Mutating an antibody against an FMN reductase-like protein

The binder covers a patch where helix, loop and strand meet on its target, a bacterial NADPH-dependent FMN reductase-like domain-containing protein. This surface offers acidic side chains, an arginine and exposed backbone to an antibody Fv made of VH and VL chains. All structures and changes in binding described here are computed, not measured.

Target sequence: MGLLLFYFINLHGLNIKIINNIIMRSYNLKEKETYMKNILIISSSPRKTGNSQMLCEQFKAGAEFTGHKLNLIQLVEKKIGFCRACDVCMQNGGICILKDDMYEILEQFKKADVLVLATPVYFYGVSAQMKTFIDRTYPIWQNLGYKEVYYIISAGLGEDIINRSLGDLDGFVEHFQRYEIRGRIYATNVMEAGIVRSLPVLQEAYQMGKSV

Starting binder: VH: QVQLQQSDAELVKPGASVKISCKASGYELTSHNIHWVKQKPEQGLEWIGYIKISDGRIKYNEKFKGKATLTADKSSSTAYMQLNSLTSEDSAVYFCKMKSPDYWGQGTTLTVSS VL: DIVMTQSQKFMSTSLGNRVSVTCKASQNYMGSRAWFQQKPGQSPKTLIYSLTRRDSGVPDRFTGSGSGTDFTLTINNVQSEDLAEYFCQQYDPLGSTFGGGTKLEIK

Backbone model:
């Protein structure tokens, strides 16, 4: 055993470059396979079949292919009231008094290792559904652990109109004490629902989910 | 290992201005908020403000408005803090930092002496 | 402005003991709670973020706790390398405030 390793090292020194590449590739593959992550996808399109929702579905498929656990939430299908700014949650250990679907969403948010925030652009900003979700995270944000974050943004017009929506999302995520924005997917010039089905961005979303 | 590299210590006269730099070694700062913190002996830490290099968004502690001016150079991934109208009360160690990941610069000692 | 008060400026202890560093915020405000360690001649380092969560590489003998305006850093089984000053922080992206610090001395 020791003699074989000695023989290998002395005879193949010129192939150290190739061996290092193989070792680095094996290390990267092992790292990916070692860690299953909980992924929460917040889809805020008011249209159940909107472009941003389709991109969420592709991201989910890619991440599931890699072996991650997914929870995709379409906010339009949930009963979520507006924050009333009552501050009761600051006095009771982070429990909102509103009895709606946000309770279960917040439990998933606390458990998530990865957060995907998906929104269409409406009036240059995030959707009302996304803003409502963001406001309703107030009870728990002080106690969040590390989050990897991805953005998915769809816009009917060109890329120039995305900046304010990015600002809304960045402002939210910067409240996290430990985070990393790992990727951004922009689908521009997509006015009608379903247009992304024929665009390269569909595959980009799948590949980004697979890279998680 | 990635560290934030700050400019060297400064000895300056009252009434002058000084500009302290902060650059990441081997890491791009353009997407991060760079915070500035003042430390005087026996007075602890004071937060001065932050700048986001990518879009120039700035927030100041009200105590430091007019005293400190935060700027950034996107092309060099460098943040700057200028301190104006210096007095002996400005003598301190000044740190830049990132919140996530948790990186602190080595500190820049400023001495204001007549 | 929110004032962060650490009522004890100095604490003295022996190896292996348990110590608690306390901090009080002047208001119950939206903001994250953190604890920093600064060893002599070094830059500060985060120990605890988000009230209770240890930062990467921080030993489990450091714990954060608290509610409302009161929060505590507890150091169990104090080691010689724990000789440092400890600062609490309330952090929000719109502003940040530090406590005055507590120097821990080891007999």
């Amino acid at each position: 055993m020791g003699l074989l390793l000695f023989y290998f090292i002395n005879l193949h020194g010129l192939n150290i470059k190739i061996i290092n590449n193989i070792i680095m590739r094996s290390y990267n593959l092992k790292e990916k396979e070692t860690y299953m992550k909980n992924i929460l996808i917040i889809s805020s399109s008011p249209r159940k079949t909107g472009n941003s929702q389709m991109l969420c579905e592709q991201f989910k498929a890619g991440a599931e292919f890699t072996g991650h656990k997914l929870n995709l939430i379409q906010l339009v299908e949930k009963k979520i009231g507006f924050c009333r700014a009552c501050d009761v949650c600051m006095q009771n250990g982070g429990i909102c008094i509103l009895k709606d679907d946000m309770y279960e969403i917040l439990e998933q948010f606390k458990k998530a290792d990865v957060l995907v925030l998906a929104t269409p652009v409406y009036f240059y900003g995030v959707s009302a559904q996304m803003k409502t979700f963001i406001d309703r995270t107030y009870p728990i944000w002080q106690n969040l652990g590390y989050k990897e974050v991805y953005y998915i943004i769809s816009a009917g017009l060109g890329e120039d109109i995305i900046n304010r929506s990015l600002g809304d999302l960045d402002g939210f995520v910067e409240h996290f004490q430990r985070y990393e924005i790992r990727g951004r997917i922009y689908a521009t010039n997509v006015m009608e629902a379903g247009i992304v089905r024929s665009l390269p961005v569909l595959q980009e979303a799948y590949q980004m989910g697979k890279s998680v | 290992q990635v560290q934030l590299q700050q400019s060297d210590a400064e000895l300056v006269k009252p009434g002058a201005s000084v500009k302290i730099s902060c650059k990441a070694s081997g890491y791009e700062l353009t997407s991060h908020n760079i915070h500035w913190v003042k430390q005087k002996p026996e007075q602890g830490l004071e937060w001065i403000g932050y700048i986001k290099i990518s879009d120039g968004r700035i927030k100041y502690n009200e105590k430091f408005k007019g005293k400190a001016t935060l700027t950034a150079d996107k092309s060099s991934s460098t943040a700057y803090m200028q301190l104006n109208s210096l007095t002996s009360e400005d003598s301190a160690v000044y740190f830049c930092k990132m919140k996530s990941p948790d990186y602190w610069g080595q500190g820049t000692t400023l001495t204001v002496s007549s | 402005d929110i004032v962060m008060t650490q009522s004890q400026k100095f604490m003295s202890t022996s190896l292996g003991n348990r110590v608690s560093v306390t901090c009080k915020a002047s208001q119950n405000y939206m903001g994250s709670r953190a604890w920093f360690q600064q060893k002599p001649g070094q830059s500060p380092k985060t120990l605890i973020y988000s009230l209770t969560r240890r930062d990467s590489g921080v030993p489990d003998r450091f714990t954060g706790s608290g509610s409302g305006t009161d929060f505590t850093l507890t150091i169990n089984n104090v080691q010689s390398e724990d000789l440092a000053e400890y600062f609490c922080q309330q952090y929000d992206p719109l502003g940040s405030t530090f406590g005055g610090g507590t120097k821990l001395e080891i007999k």

Numbering runs sequentially along each chain, without an antibody scheme. Binder residues are marked VH or VL, and unmarked residues are the target's. Initially, VH Lys52 and VH Arg57 face the acidic patch of Asp170 and Glu174, while VL covers the loop from Gln142 to Gly145, along with Gln177 and Arg178. Each design is compared with the parent sequence, the best one so far.

VH Ser31, in CDR-H1, has no steady contact with the target. Does VH S31D make a better, worse or equivalent binder?

Prediction: Equivalent, so the parent sequence stays. The aspartate forms a salt bridge with Arg184, while VL Ser50 loses a hydrogen bond to the Gln142 backbone. The new ion pair may only just repay the cost of shedding water.

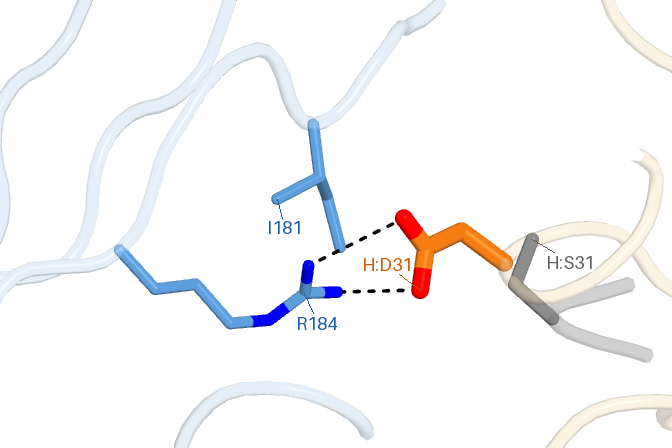
VH S31D near Ile181 and Arg184, with the old side chain gray, the new one orange and target residues blue. In every panel, a dashed line is a polar contact in that particular model; a bond that most other predictions lack is treated as absent in the text.

VL Ser32, in CDR-L1, rests against Gln177. Would the VL S32G design bind less well than the parent sequence?

Prediction: No, about as well, and the mutation is not kept. Glycine hardly reaches Gln177, and the bond from VL Ser50 to Gln142 is lost. The serine side chain seems to contribute little here.

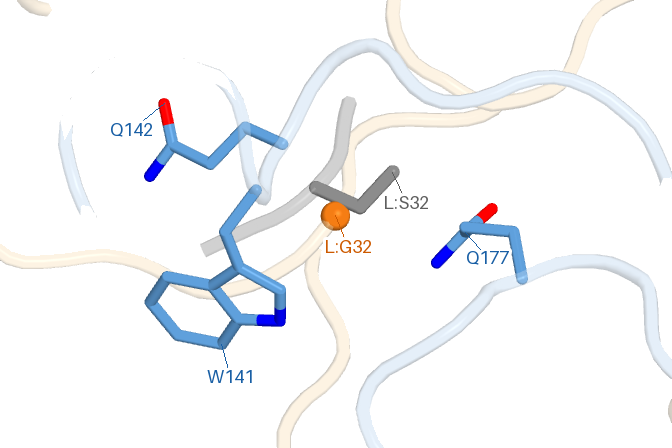
VL S32G beside Trp141, Gln142 and Gln177.

Neither VH His32 in CDR-H1 nor VH Pro101 in CDR-H3 touches the target consistently. Is binding better after VH H32Y and VH P101L, or not?

Prediction: Better, yes, and both enter the parent sequence. The tyrosine lies against Tyr179 and hydrogen-bonds to the Ile181 backbone, while the leucine meets Glu180. VH Ser100 gains a backbone-to-backbone bond with Tyr179, although VH Lys99 loses contacts with Glu174, Phe176 and Gln177. A firmer hold on the target strand probably explains the gain, which cannot be assigned to either mutation alone.

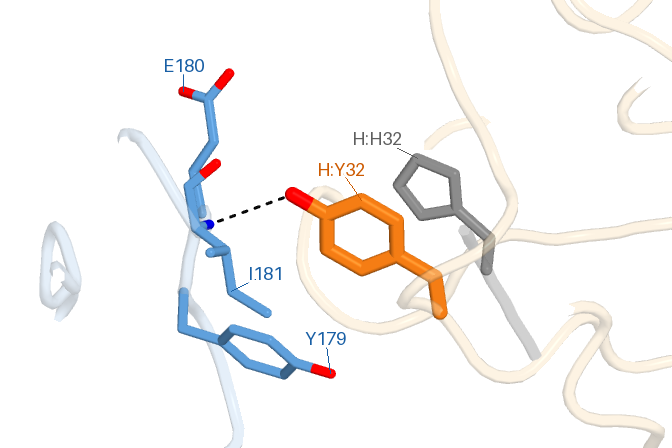
VH H32Y alongside Tyr179, Glu180 and Ile181.

In the new parent sequence, VL Met30 of CDR-L1 nestles among Met90, Tyr138, Trp141 and Gln142, and its backbone bonds to Gln142. Suppose VL M30Y is introduced. What happens to binding?

Prediction: It probably weakens, so methionine stays. Tyrosine retains the backbone bond but packs only against Met90, and VH Asp102 loses a salt bridge with Arg178. A rigid ring may follow this uneven surface less well than a flexible chain.

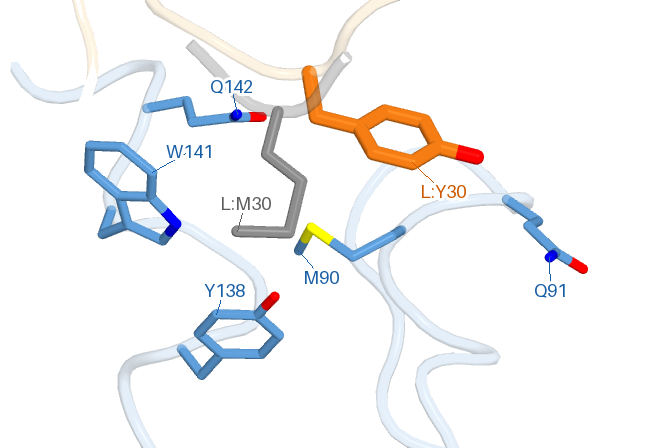
VL M30Y among Met90, Gln91, Tyr138, Trp141 and Gln142.

VH Ser31 now hydrogen-bonds to Arg184, and VL Met30 occupies the largely nonpolar patch around Tyr138. Is VH S31D with VL M30Q a gain-of-affinity combination?

Prediction: No, it reduces affinity and is dropped. The aspartate pairs with Arg184, and the glutamine hydrogen-bonds to Tyr138 but gives up Met90 and Trp141. VH Tyr32 and VH Leu101 also lose their strand contacts. Since VH S31D alone is neutral in the starting binder, lost methionine packing is a plausible cause, though this design does not isolate it.

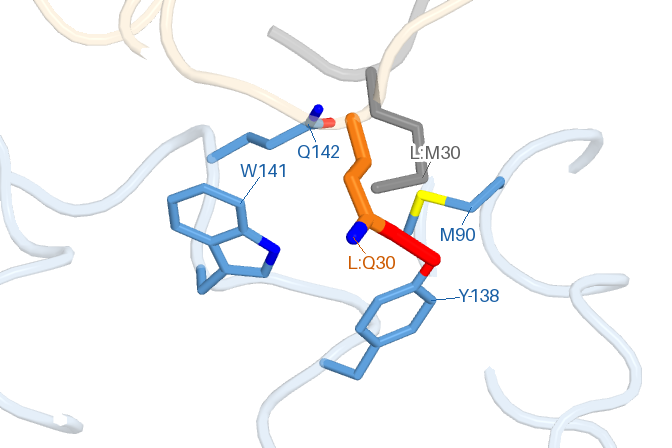
VL M30Q with Met90, Tyr138, Trp141 and Gln142.

In CDR-L2, VL Ser50 bonds to the Gln142 backbone, while VL Arg53 bonds to the Asn143 backbone and lies over Leu144 and Gly145. Should VL S50G with VL R53K go into the affinity-maturation round?

Prediction: No, the pair seems to undermine binding. Lysine preserves the arginine's contacts and also leans on Asn143, but glycine loses the serine's hydrogen bond and only grazes the target. That loss or a looser CDR-L2 could be responsible, although the lysine may contribute too.

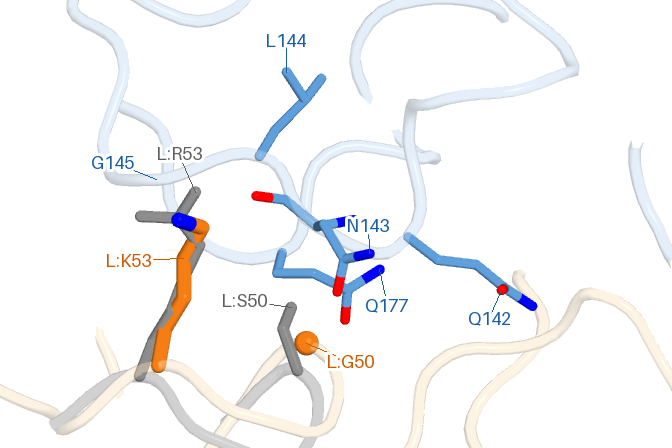
VL S50G and VL R53K near Gln142, Asn143, Leu144, Gly145 and Gln177.

VH Tyr32 contacts Tyr179 and the Ile181 backbone. In CDR-H3, VH Ser100 sits against Tyr179, bonding to its backbone through both hydroxyl and main chain. Does VH Y32F with VH S100I make a better, worse or equivalent binder?

Prediction: A far worse binder, which is discarded. The antibody cannot be placed reliably on the target, so no contacts explain the result. Both mutations remove a bonding hydroxyl, and the branched isoleucine may also crowd the strand.

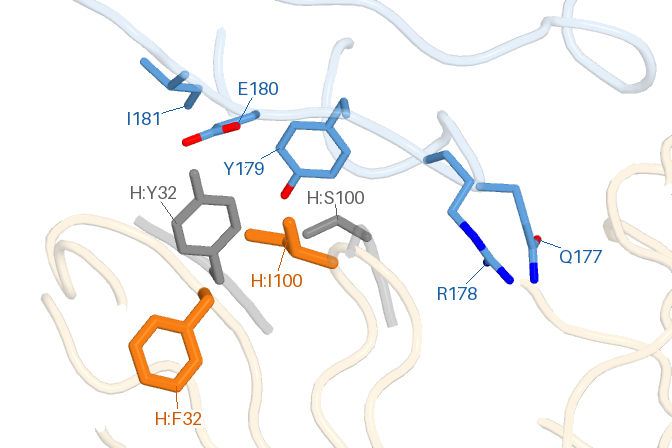
VH Y32F and VH S100I with the target stretch from Gln177 to Ile181.

VH S100M changes only the serine that bonds to Tyr179. Would this design bind less well than the parent sequence?

Prediction: Yes, far less well, and it is set aside. Methionine finds no stable contact. VH Lys99 shifts to Tyr179, VH Leu101 moves from Glu180 to Gln177, and VH Tyr27 loses its bond to Glu180. The longer side chain appears to push CDR-H3 out of register with the strand.

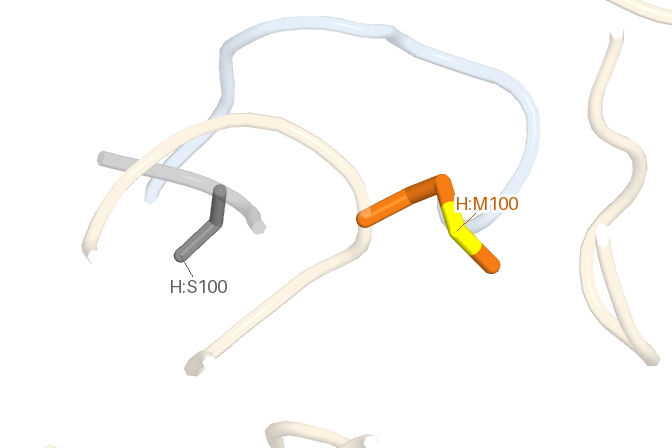
VH S100M, with the parent binder laid onto the new pose.

VH S100Y replaces the same serine beside Tyr179 with an aromatic residue that also has a hydroxyl. Is binding better afterward, or not?

Prediction: It is far worse, so serine stays. Tyrosine touches Glu174, Phe176, Gln177 and Tyr179 and bonds to the Glu174 backbone. However, the bonds to Tyr179 disappear, as do VH contacts with Glu180 and Arg184. Broader side-chain contact apparently cannot replace a close approach to the strand.

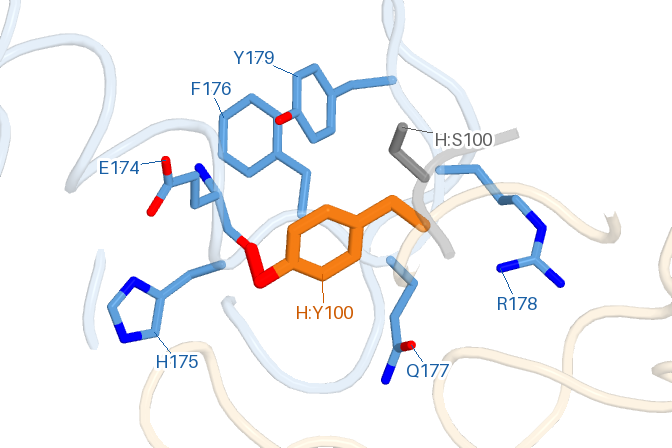
VH S100Y with the target stretch from Glu174 to Tyr179.

The framework residue VL Tyr49 lies against Gly145, Gln177 and Arg178 and bonds to the Tyr146 backbone. Its neighbor VL Ser50 bonds to the Gln142 backbone. Suppose VL Y49E and VL S50T are introduced. What happens to binding?

Prediction: It probably weakens greatly, and neither is kept. No dependable bound arrangement emerges, so any explanation is tentative. Glutamate may fail to replace a ring that spans separate target segments, while threonine adds bulk beside the loop.

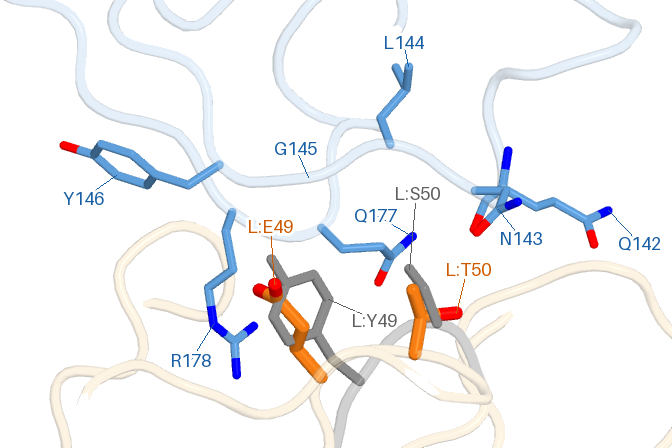
VL Y49E and VL S50T laid onto the parent pose, near Gln142 through Tyr146, Gln177 and Arg178.

VL Met30 touches Met90, Tyr138, Trp141 and Gln142, and VL Ser32 touches Gln177. Does VL M30L with VL S32Y bring a gain in affinity?

Prediction: No, affinity falls, and the parent sequence stands. Leucine keeps Met90 and Gln142 but loses the aromatic neighbors and the backbone bond. Tyrosine meets Trp141 and Gln177 and bonds to the His175 backbone. These gains may not cover the loss of methionine's fit, though the mutations' effects cannot be separated.

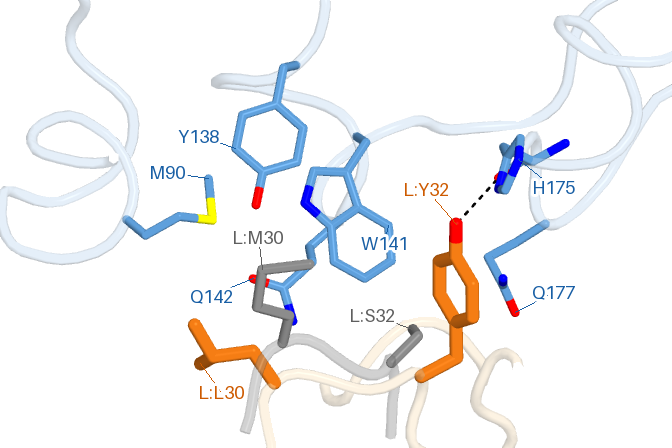
VL M30L and VL S32Y with Met90, Tyr138, Trp141, Gln142, His175 and Gln177.

VH Asn33, in CDR-H1, hydrogen-bonds to Glu174. Should VH N33L go into the affinity-maturation round?

Prediction: Yes, it seems to boost binding, and it joins the parent sequence. Leucine trades the hydrogen bond for packing against Glu174. That carboxylate already has partners in VH Lys52 and VH Arg57, so covering the glutamate's nonpolar stem may be worth more than another polar bond.

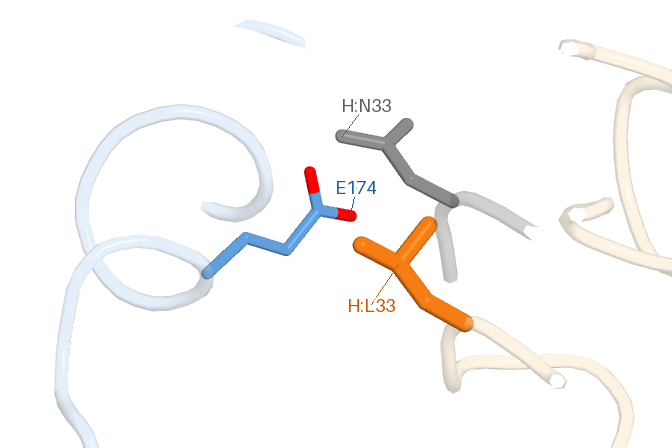
VH N33L next to Glu174.

In CDR-H3, VH Lys99 bonds to the Phe176 backbone and, through its own backbone, to Arg178. VH Ser100 pairs with the Tyr179 backbone. Does VH K99R with VH S100Y make a better, worse or equivalent binder?

Prediction: A far worse binder, which is not carried forward. Arginine keeps the Arg178 bond but turns from Phe176 to Gln177. Tyrosine touches Tyr179 without the backbone pairing, and VH Leu101 leaves Glu180. Because VH S100Y alone is also very damaging in the previous parent sequence, its bulk is the likely problem.

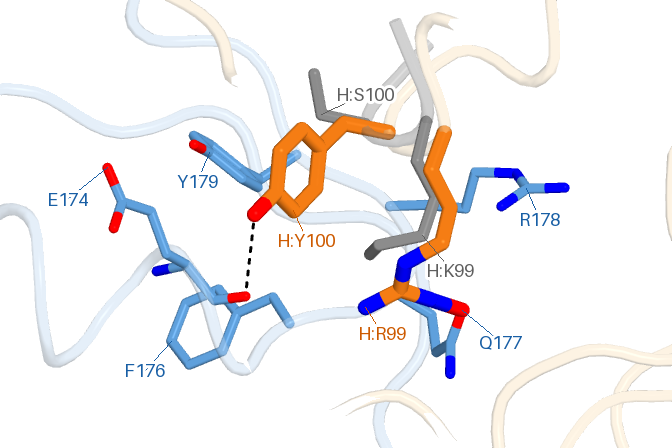
VH K99R and VH S100Y near Glu174 and Phe176 through Tyr179.

VH Ser100 rests on Tyr179 and pairs with its backbone, while VL Arg53 bonds to the Asn143 backbone and covers Leu144 and Gly145. Would a design with VH S100G and VL R53Y bind less well than the parent sequence?

Prediction: No, it binds better and becomes the parent sequence. Glycine keeps the Tyr179 pairing and makes a backbone bond to Arg178, which VH Lys99 gives up. Tyrosine covers Leu144 and Gly145 without the Asn143 bond. Glycine may ease the approach to the strand, and a flat ring may suit the loop, but neither mutation is tested alone.

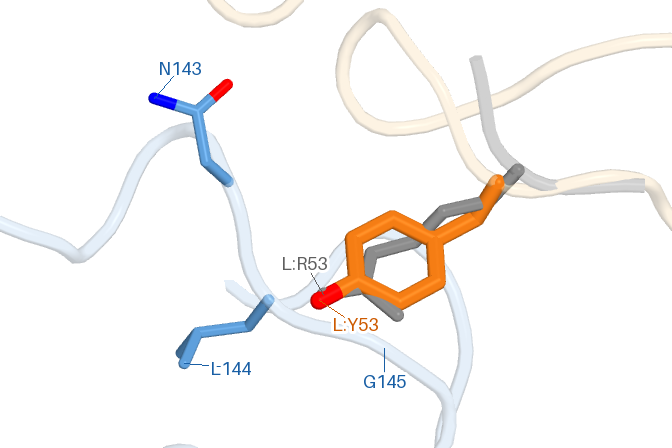
VL R53Y beside Asn143, Leu144 and Gly145.

VH Ile34 in CDR-H1 makes no lasting target contact, and VL Tyr91 in CDR-L3 leans on Gln177. Is binding better after VH I34M and VL Y91W, or not?

Prediction: It is about unchanged, and neither is adopted. Methionine also stays clear of the target, and tryptophan takes over the Gln177 contact. Elsewhere, gains such as a salt bridge from VH Glu28 to Arg184 may offset lost bonds to Glu180 and Gln142.

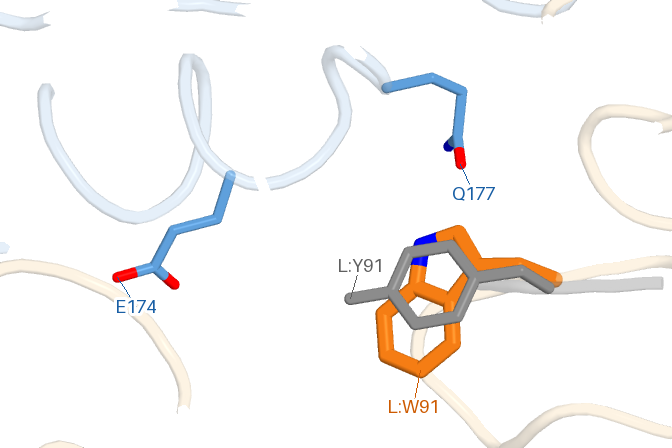
VL Y91W near Glu174 and Gln177.

In the current parent sequence, VH Ser31 only brushes Arg184. Suppose VH S31D is introduced here. What happens to binding?

Prediction: Probably little change at all, so serine remains. The salt bridge to Arg184 forms again, while VH Lys99 comes close to the like-charged Arg178. As before, the ion pair seems to bring little net benefit.

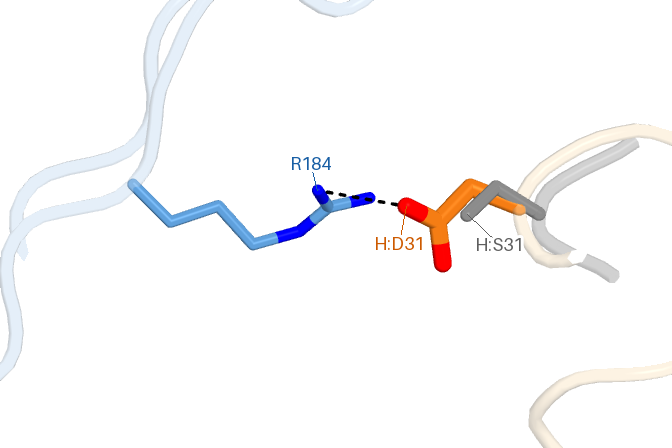
VH S31D beside Arg184.

VL Gly31 in CDR-L1 bonds through its backbone to Gln142. VL Tyr49 spans Gly145, Gln177 and Arg178 and bonds to the Tyr146 backbone. Is VL G31R with VL Y49L a gain-of-affinity combination?

Prediction: No, it sharply reduces affinity and is rejected. Arginine scarcely reaches Gln142, leucine only skims Gln177, and VH Lys99 and VL Ser32 both lose their packing against Gln177. Removing the bridging ring is a plausible cause, although replacing glycine could also reshape CDR-L1.

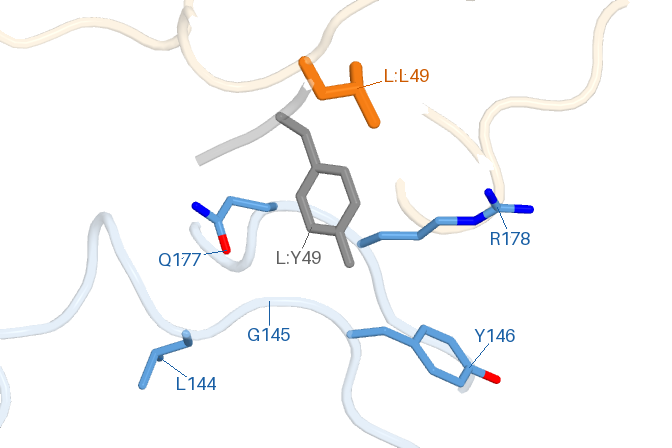
VL Y49L with Leu144, Gly145, Tyr146, Gln177 and Arg178.

The best design overall carries VH H32Y, N33L, S100G and P101L together with VL R53Y. It is predicted to bind far better than the starting binder, and its interface is modelled with confidence.

Final binder: VH: QVQLQQSDAELVKPGASVKISCKASGYELTSYLIHWVKQKPEQGLEWIGYIKISDGRIKYNEKFKGKATLTADKSSSTAYMQLNSLTSEDSAVYFCKMKGLDYWGQGTTLTVSS VL: DIVMTQSQKFMSTSLGNRVSVTCKASQNYMGSRAWFQQKPGQSPKTLIYSLTYRDSGVPDRFTGSGSGTDFTLTINNVQSEDLAEYFCQQYDPLGSTFGGGTKLEIK

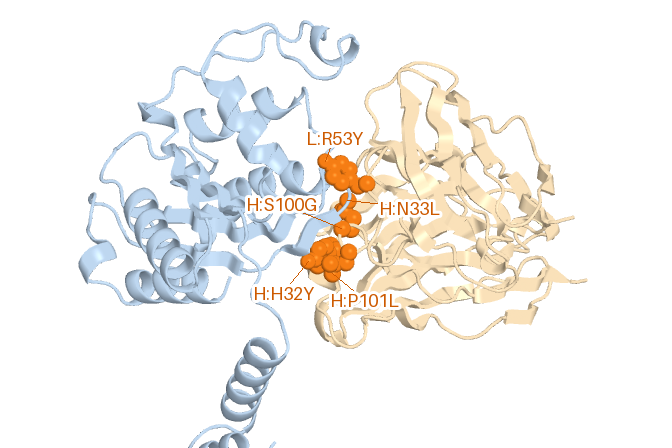
The whole final complex, with the target pale blue, the binder pale orange and side chains that differ from the start as orange spheres.

The predictions favor a binder that lies close along the target strand from Arg178 to Ile181. VH position 100 needs a small residue, glycine or serine, whose backbone can pair with Tyr179. Around it, the favored combination is VH Tyr32, reaching Tyr179 and Ile181, with VH Leu101 against Glu180. At the acidic helix, nonpolar VH Leu33 is preferred to asparagine, alongside salt bridges from VH Lys52 and VH Arg57, which no mutation tests.

On the VL side, the predictions favor a flexible, nonpolar methionine at position 30 and a tyrosine at 49 to bridge the target's loop and strand. The best design also keeps small VL Gly31 and VL Ser50 against the loop, with VL Tyr53 covering Leu144 and Gly145. The changes to avoid are bulk at VH 100, replacement of VL Met30 and, judging from paired mutations, loss of VL Tyr49. An added salt bridge to Arg184 brings no predicted gain.